Designing a minibinder against a ribonuclease P protein

The surface this binder covers, on the protein component of ribonuclease P from Thermodesulfobacteriales, is a stretch of beta sheet flanked by helices and loops. Phenylalanines and aliphatic side chains form its middle, with lysines and arginines around the rim. The binder has 91 residues and lays its own strands across this face.

Target sequence: MSRVSGPHEYPVRTQDSEEPAPQGALATHGLKDLKGEGLSRAERLSRKRDFERVFRKGKRMDLPYLRVVYAPNEFPFRRIGFAVSKKVGKAVVRNRIKRLLREVFRRNKDLFPPGCDLVFIPRREILRLGPEELARELARAFGKRC

Starting binder sequence: EEEEEEEELSSSEKELENYLKEKYKELEKLSKGKIFIAYFWERDEETGERYMEVFVFFEGEPGGIVEDIPVDDFNALKELVEEVEEFIKSQ

Computed backbone of the complex, before any changes:
């Protein structure tokens, strides 16, 4: 009796956007203000359709202080996104959590499924973990289980 | 027609769900298809309280809004919808 409702409860039935990535823009916003140091723009989710695909077709991994929703992508690399509740804290706290998660991801990419989009949904308590503890929790969750 | 074997939604839960679904149609149109809203029904492990975990993602934004809406706090959901509406209009 899983509580995971795959295609149920998602209110979106819009057509997929199949547009190729825009080109030729003066992309002066490449890495200037990504808010997430150490990640290229290509490694960040920002397209509505990608978040939608992950939530509609992805798997859910629940840890004590973090939920991850993830799905295969069409790329040879991993991409990440965040969804952080305002109840976690003020913007400074939320940005600190995002920075922690980006650092752990950047240093431990092999812990995550290759070619996957992942949305990190942290709980307040994640601040009680150091980067090393968080990496161990993620390793346990994503296939380094013993 | 769908089966929800273990946790039949209460009338309060259905009210939240119907409101969100109705408002999402309006918000999607207002945003010209640039938002995605999803939700999960969850239960607090310690208190047993039911809540709706709502996610809102906007095209081009690197992250989403997440709000936990207690089943007894319909106003919290209304405030979230209003906040999303304001954000769309500011685009």
């Amino acid at each position: 009796m899983s509580r995971v409702s795959g295609p149920h409860e998602y209110p979106v039935r819009t057509q997929d956007s199949e547009e190729p990535a825009p080109q030729g823009a003066l992309a002066t916003h490449g890495l200037k203000d990504l808010k997430g140091e150490g990640l290229s723009r290509a490694e960040r989710l920002s397209r509505k359709r990608d978040f939608e695909r992950v939530f509609r077709k992805g798997k859910r991994m629940d840890l004590p202080y973090l939920r991850v929703v993830y799905a295969p992508n069409e790329f040879p690399f991993r991409r990440i996104g965040f969804a952080v509740s305002k109840k976690v804290g003020k913007a400074v706290v939320r940005n600190r959590i995002k920075r922690l998660l980006r650092e752990v991801f950047r240093r431990n990419k092999d812990l995550f499924p290759p070619g996957c989009d992942l949305v990190f949904i942290p709980r307040r308590e994640i601040l009680r973990l150091g980067p090393e503890e968080l990496a161990r929790e993620l390793a346990r969750a994503f296939g380094k289980r013993c | 027609e769908e089966e929800e074997e273990e946790e039949e939604l209460s009338s309060s839960e259905k009210e939240l769900e119907n409101y969100l679904k109705e408002k999402y149609k309006e918000l999607e149109k207002l945003s010209k298809g640039k938002i995605f809203i999803a939700y999960f029904w969850e239960r607090d492990e310690e208190t047993g309280e039911r809540y709706m975990e709502v996610f809102v993602f906007f095209e081009g934004e690197p992250g989403g809004i997440v709000e936990d809406i207690p089943v007894d706090d319909f106003n919290a959901l209304k405030e979230l919808v209003e906040e999303v509406e304001e954000f769309i209009k500011s685009q």

Nothing here is measured: the structures are predictions, and every effect on binding is a computational judgment of the modelled interface. Each round alters the running best and is compared with it.

The first round makes the change K32G, removing a binder loop lysine that has no lasting contact with the target. The predicted stability of the complex is essentially unchanged. The glycine makes no contact either, and although binder F40 now lies against target R60 and R67, the starting design remains the running best.

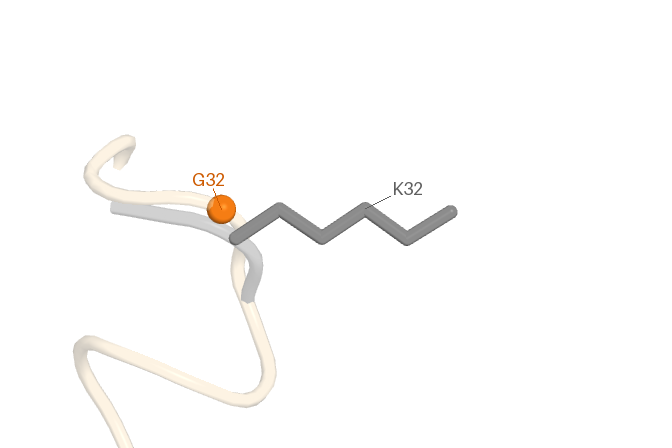
K32G in close-up, with no target residue near enough to draw; in the close-ups the old side chain is gray, the new one orange and target residues blue. In every panel, a dashed line is a polar contact in that particular model; the description keeps to bonds found in a majority of the models.

Next is E4Y, in the binder's acidic N-terminal tail, where the glutamate has no regular partner on the target. This is predicted neither to stabilize nor to destabilize the complex. The tyrosine finds no steady partner either, and it is not kept.

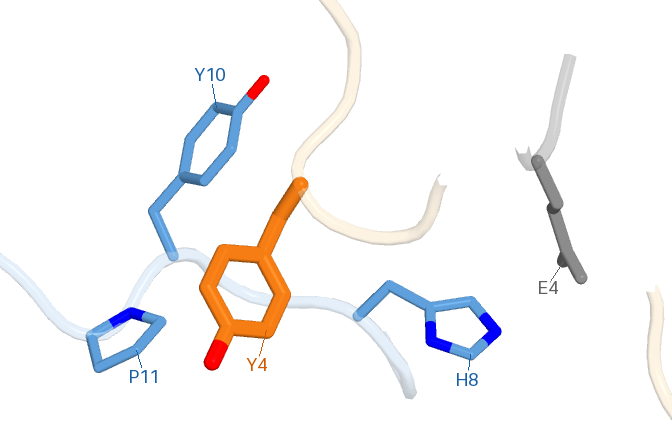
E4Y, with the old binder laid onto the new pose, near target H8, Y10 and P11.

The third round combines E2N, P62N and V66A. Binder E2 is free of the target, the loop residue P62 only grazes target L45, S46, F51, G81 and F82, and V66, in the third strand, rests on target A83, V84 and S85. Together the changes are predicted to stabilize the complex greatly, and all three enter the running best.

The binder settles into a shifted position. N2 remains free, while A66 gives up target V84 but keeps its other contacts and its backbone hydrogen bond to S85. N62 lies against target R44 and F82, hydrogen bonds to R102 and the backbones of L45 and I80, and pairs its own backbone with that of F82. Proline has no amide hydrogen to donate, so replacing it plausibly extends the pairing along the target's strand, though no variant isolates that change.

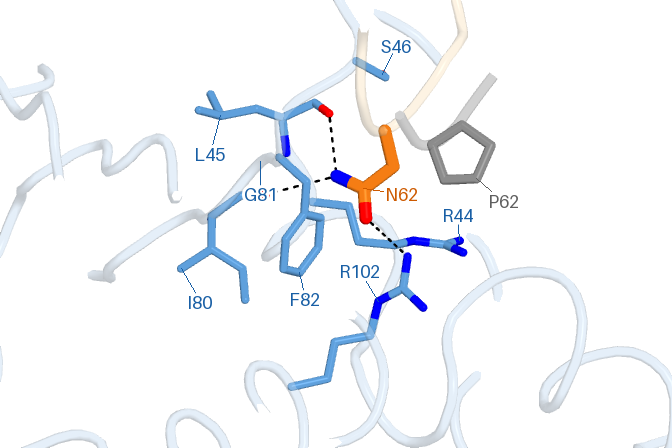
P62N among target R44, L45, S46, I80, G81, F82 and R102.

I35V trims a residue in the binder's first strand that only brushes target K48. No real difference in stability is predicted. The binder moves somewhat, but valine, also hydrophobic and beta-branched, makes the same faint contact. The isoleucine stays.

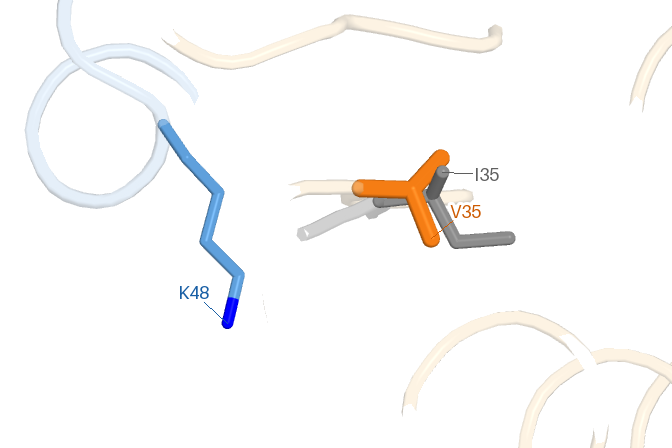
I35V beside target K48.

E42Y, N62W and A66T are then tried together. Binder E42 forms salt bridges with target R60 and R67, N62 holds the hydrogen bonds just described, and A66 sits against target A83 and S85. The combination is predicted to destabilize the complex severely and is discarded.

Y42 loses the salt bridges and gains nothing. W62 spreads over target L39, R44, L45, I80, F82 and R102, but retains only the hydrogen bond to I80. T66 touches just S85, and with the binder displaced, the backbone hydrogen bonds from its residues 66 and 68 to target S85 and K87 are gone. The added bulk apparently cannot repay the lost polar interactions, but the blame cannot be assigned to one change.

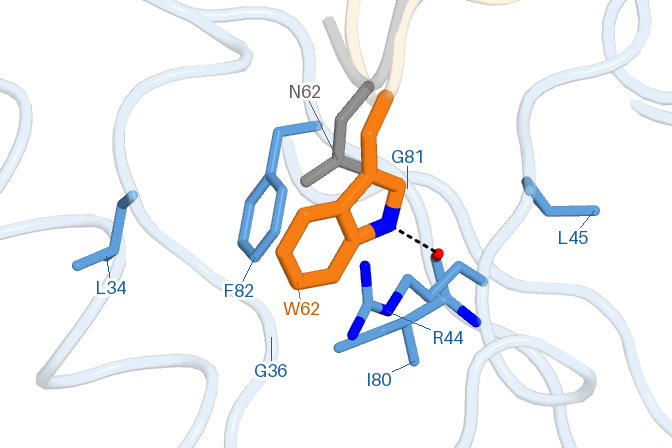
N62W, with the old binder laid onto the new pose, among target L34, G36, R44, L45, I80, G81 and F82.

G33Y puts a ring on a binder loop glycine whose backbone hydrogen bonds to target K48. Predicted stability stays about level. The tyrosine merely skims K48, the binder shifts, and both that hydrogen bond and the one from binder D68 to target K87 disappear. Neither seems essential here, and the glycine is retained.

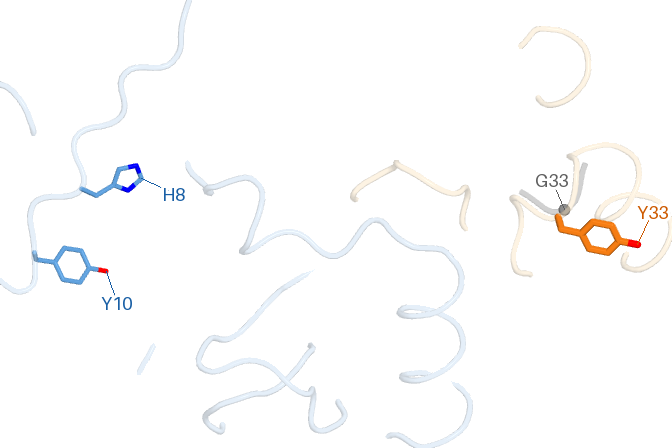
G33Y with target H8 and Y10.

F57E alters the binder's second strand, where the phenylalanine nestles among target F51, F55, A83 and V119. A large destabilization of the complex is predicted, and the change is dropped. The variant cannot be placed on the target with confidence, so there are no new contacts to read. Most likely, losing the ring empties the hydrophobic center of the interface, while burying a carboxylate there would cost it its hydration.

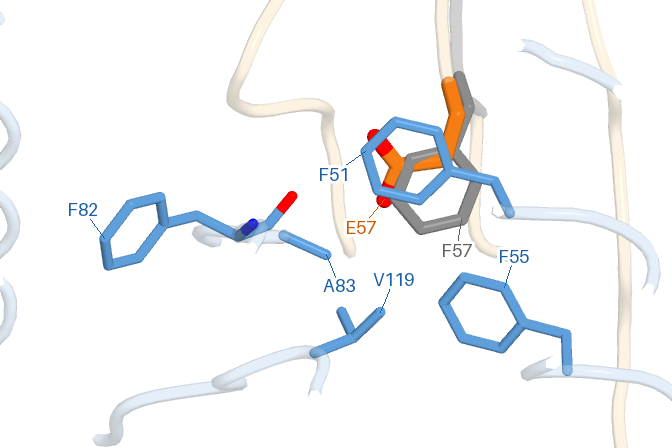
F57E with target F51, F55, F82, A83 and V119.

On the same strand, E53Q neutralizes a binder glutamate that forms a salt bridge with target R67. This is predicted to stabilize the complex, and it joins the running best. The glutamine still reaches R67, now through a hydrogen bond. As the binder adjusts, its F40 gains contact with target R60 and its D68 loses the bond to target K87. Since binder E42 already offers R67 a negative charge, a neutral partner may relieve crowding between the acids.

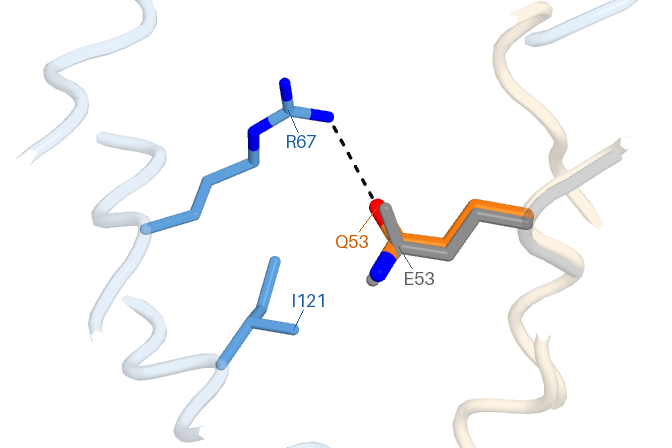
E53Q, with the old binder laid onto the new pose, beside target R67 and I121.

G60S adds a small side chain to a binder loop glycine that pairs backbone to backbone with target S46. The prediction is a strongly destabilized complex, so the glycine stays. Serine preserves the bond, but the binder shifts, its A66 gaining contact with target S85 and its E67 losing a hydrogen bond to the backbone of target K86. These differences hardly explain so large an effect. The turn may need a backbone conformation that only glycine adopts easily.

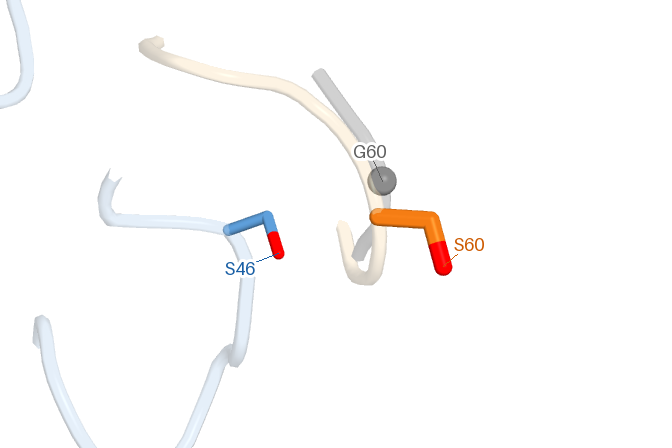
G60S, with the old binder laid onto the new pose, beside target S46.

G63D replaces a glycine in the binder's third strand that lightly touches target F51 and F82. The complex is predicted to be stabilized, and this variant becomes the running best. The aspartate lies against target F82 and K98 and forms a salt bridge with the lysine. With some repositioning, binder D68 recovers its bond to target K87, while binder N62 and E67 lose theirs to target R102 and K86, respectively. Pairing an acid with that lysine probably outweighs the losses.

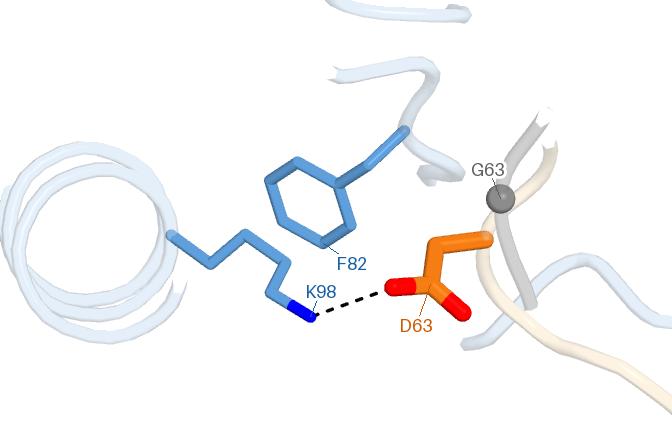
G63D with target F82 and K98.

E61Q takes the charge off a binder loop residue that just grazes target L45, S46 and F51. It is predicted to leave stability much as it was. Despite some movement of the binder, the glutamine grazes the same residues, suggesting that this charge contributes little. It is not adopted.

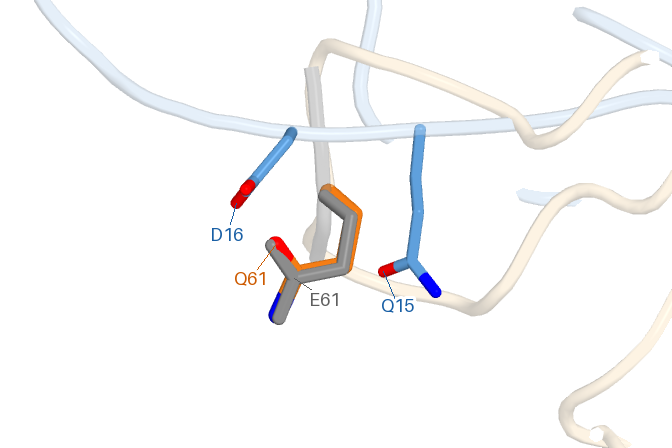
E61Q, with the old binder laid onto the new pose, near target Q15 and D16.

In the third strand, I65S changes a binder isoleucine that has only marginal contact with target A83. This is predicted to destabilize the complex and is set aside. The serine brushes target A83 and V84. The binder moves, so that its K21 and Y39 meet target E9 and Y10, while its F40 leaves target R60. Isoleucine favors strands more than serine does, so it may serve by bracing the segment that pairs with the target.

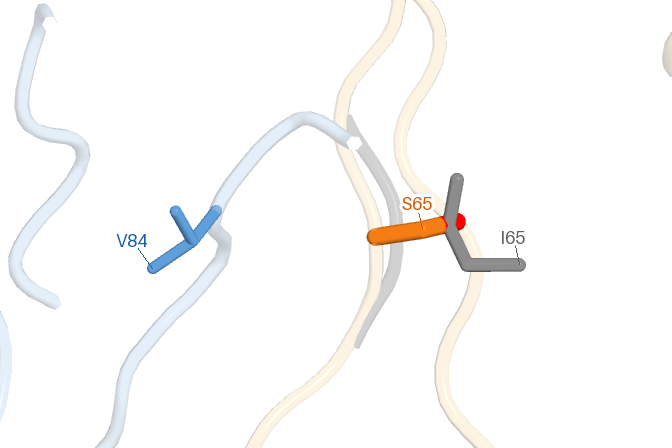
I65S, with the old binder laid onto the new pose, beside target V84.

I35Q returns to the binder isoleucine that skims target K48. Here the computed effect is to destabilize the complex, and the running best stands. Glutamine skims K48 just as before, so the contacts give no explanation. Given that valine is tolerated, a hydrophobic, beta-branched residue at this position probably supports the binder's own fold.

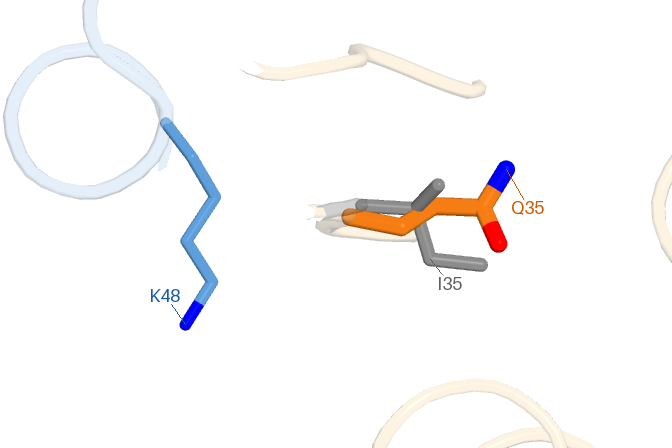
I35Q beside target K48.

F58Y adds a hydroxyl to a ring in the binder's second strand that is in slight contact with target S46. The complex is predicted to be about as stable as before. The tyrosine has the same slight contact and gains no hydrogen bond to the target, and it is not carried forward.

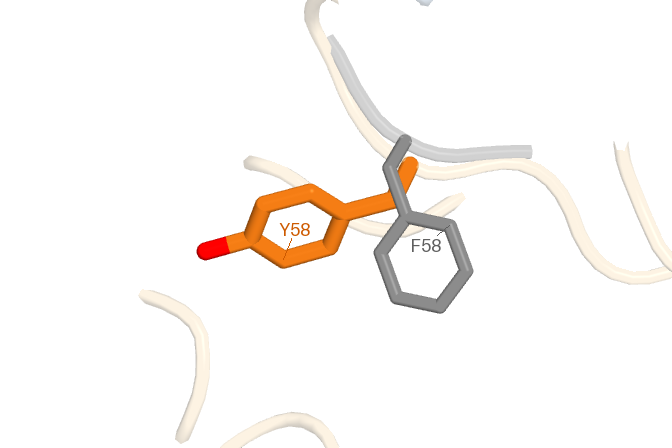
F58Y, with no target residue near enough to draw.

E1M changes the binder's first residue, which has no persistent contact with the target. The predicted effect on stability is negligible. The binder shifts, but the methionine is equally unattached, as one might expect of a loose tail, and the glutamate remains.

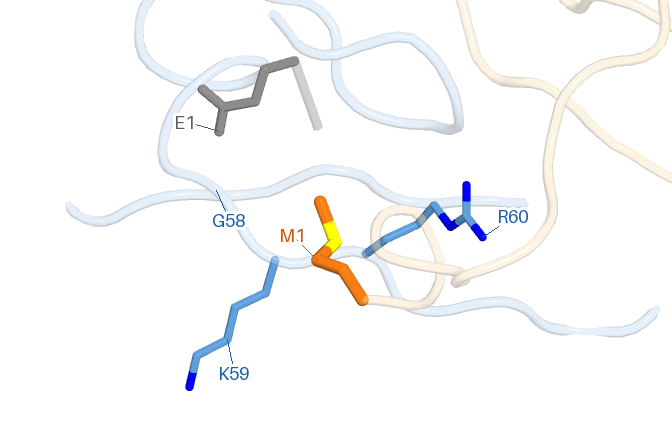
E1M, with the old binder laid onto the new pose, near target G58, K59 and R60.

E61Y tries an aromatic ring in place of the binder glutamate at the fringe of target L45, S46 and F51. Again, neither stabilization nor destabilization is predicted. In a shifted arrangement, the tyrosine skims those residues and target P22 without settling against any. The position seems permissive, and the running best is unchanged.

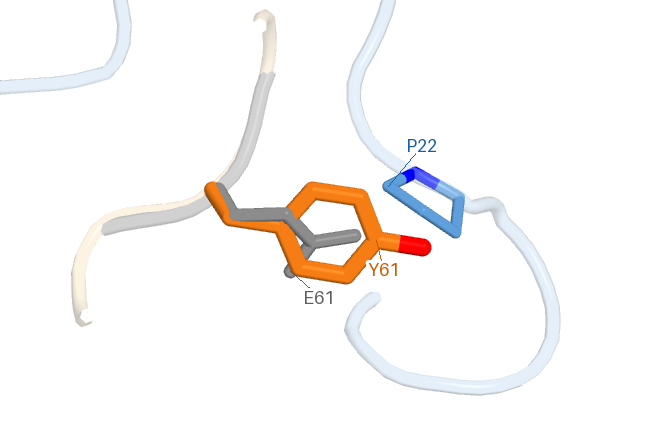
E61Y, with the old binder laid onto the new pose, near target P22.

F36W enlarges a ring in the binder's first strand that lies against K48, F51, E52 and F55 on a target helix. The change is predicted to destabilize the complex and is not kept. Tryptophan touches the same residues, but binder A38 loses contact with target F55, and binder D68 loses its bond to target K87. The bigger ring may prop the surfaces apart where phenylalanine already fits.

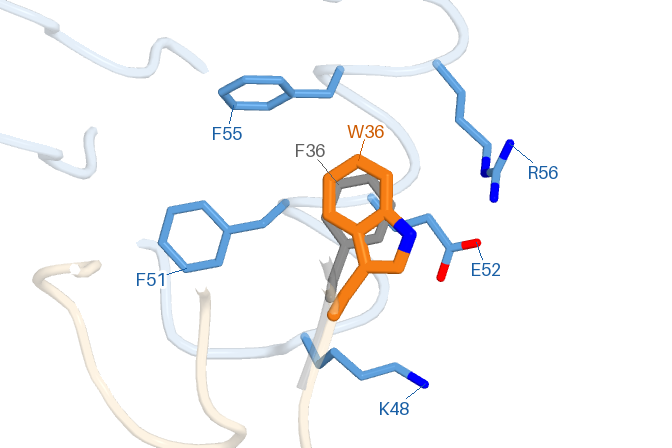
F36W against target K48, F51, E52, F55 and R56.

Another round combines I35D, E59W and D63W. Binder I35 brushes target K48, E59 lies along target R47 and K48 and hydrogen bonds to the latter's backbone, and D63 touches target F82 and bridges to K98. The set is predicted to destabilize the complex heavily and is rejected. No reliable bound arrangement emerges. It removes acids that face basic residues and puts a charge where even glutamine is unfavorable, so any or all of the changes could be responsible.

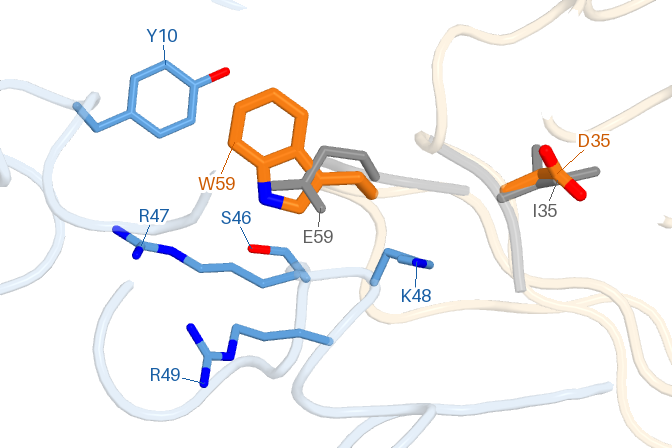
E59W and I35D, with the variant laid onto the earlier design's pose, near target Y10, S46, R47, K48 and R49.

The best design overall carries E2N, E53Q, P62N, G63D and V66A. Its interface is modelled with confidence, and it is predicted to form a far more stable complex than the starting binder.

Final binder sequence: ENEEEEEELSSSEKELENYLKEKYKELEKLSKGKIFIAYFWERDEETGERYMQVFVFFEGENDGIAEDIPVDDFNALKELVEEVEEFIKSQ

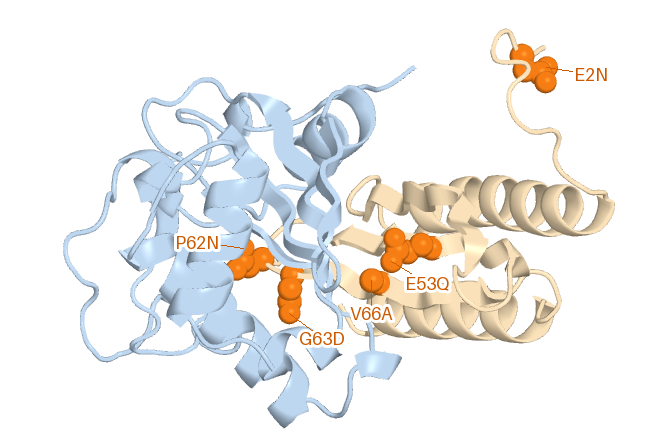
The whole final complex, with the target pale blue, the binder pale orange and the side chains that differ from the start as orange spheres.

On this target, the predictions favor a closely fitted hydrophobic center. Binder F36, A38, F40, F55 and F57 together cover target F51, F55, V69, A83, V119 and I121, with phenylalanine preferred to tryptophan at 36 and to glutamate at 57. Alongside, they favor backbone hydrogen bonding from binder G60, N62, G64 and A66 to target S46, F82 and S85. Glycine is preferred at 60, while asparagine at 62 and alanine at 66 are supported only as part of a combination.

Around the rim, the favored design places acids at particular basic residues: binder E42 at target R60 and R67, E59 along R47 and K48, D63 at K98, and E83 at K86. More negative charge is not always better, since neutral glutamine is preferred at binder position 53. Hydrophobic, beta-branched residues are favored at binder positions 35 and 65 although they scarcely meet the target, and the changes tried in the tail and at 32, 33, 58 and 61 make little difference. The things to avoid, by these predictions, are charge in the hydrophobic center, extra bulk where the fit is already close, a side chain at 60, and polar replacements for the isoleucines that appear to brace the binder's strands.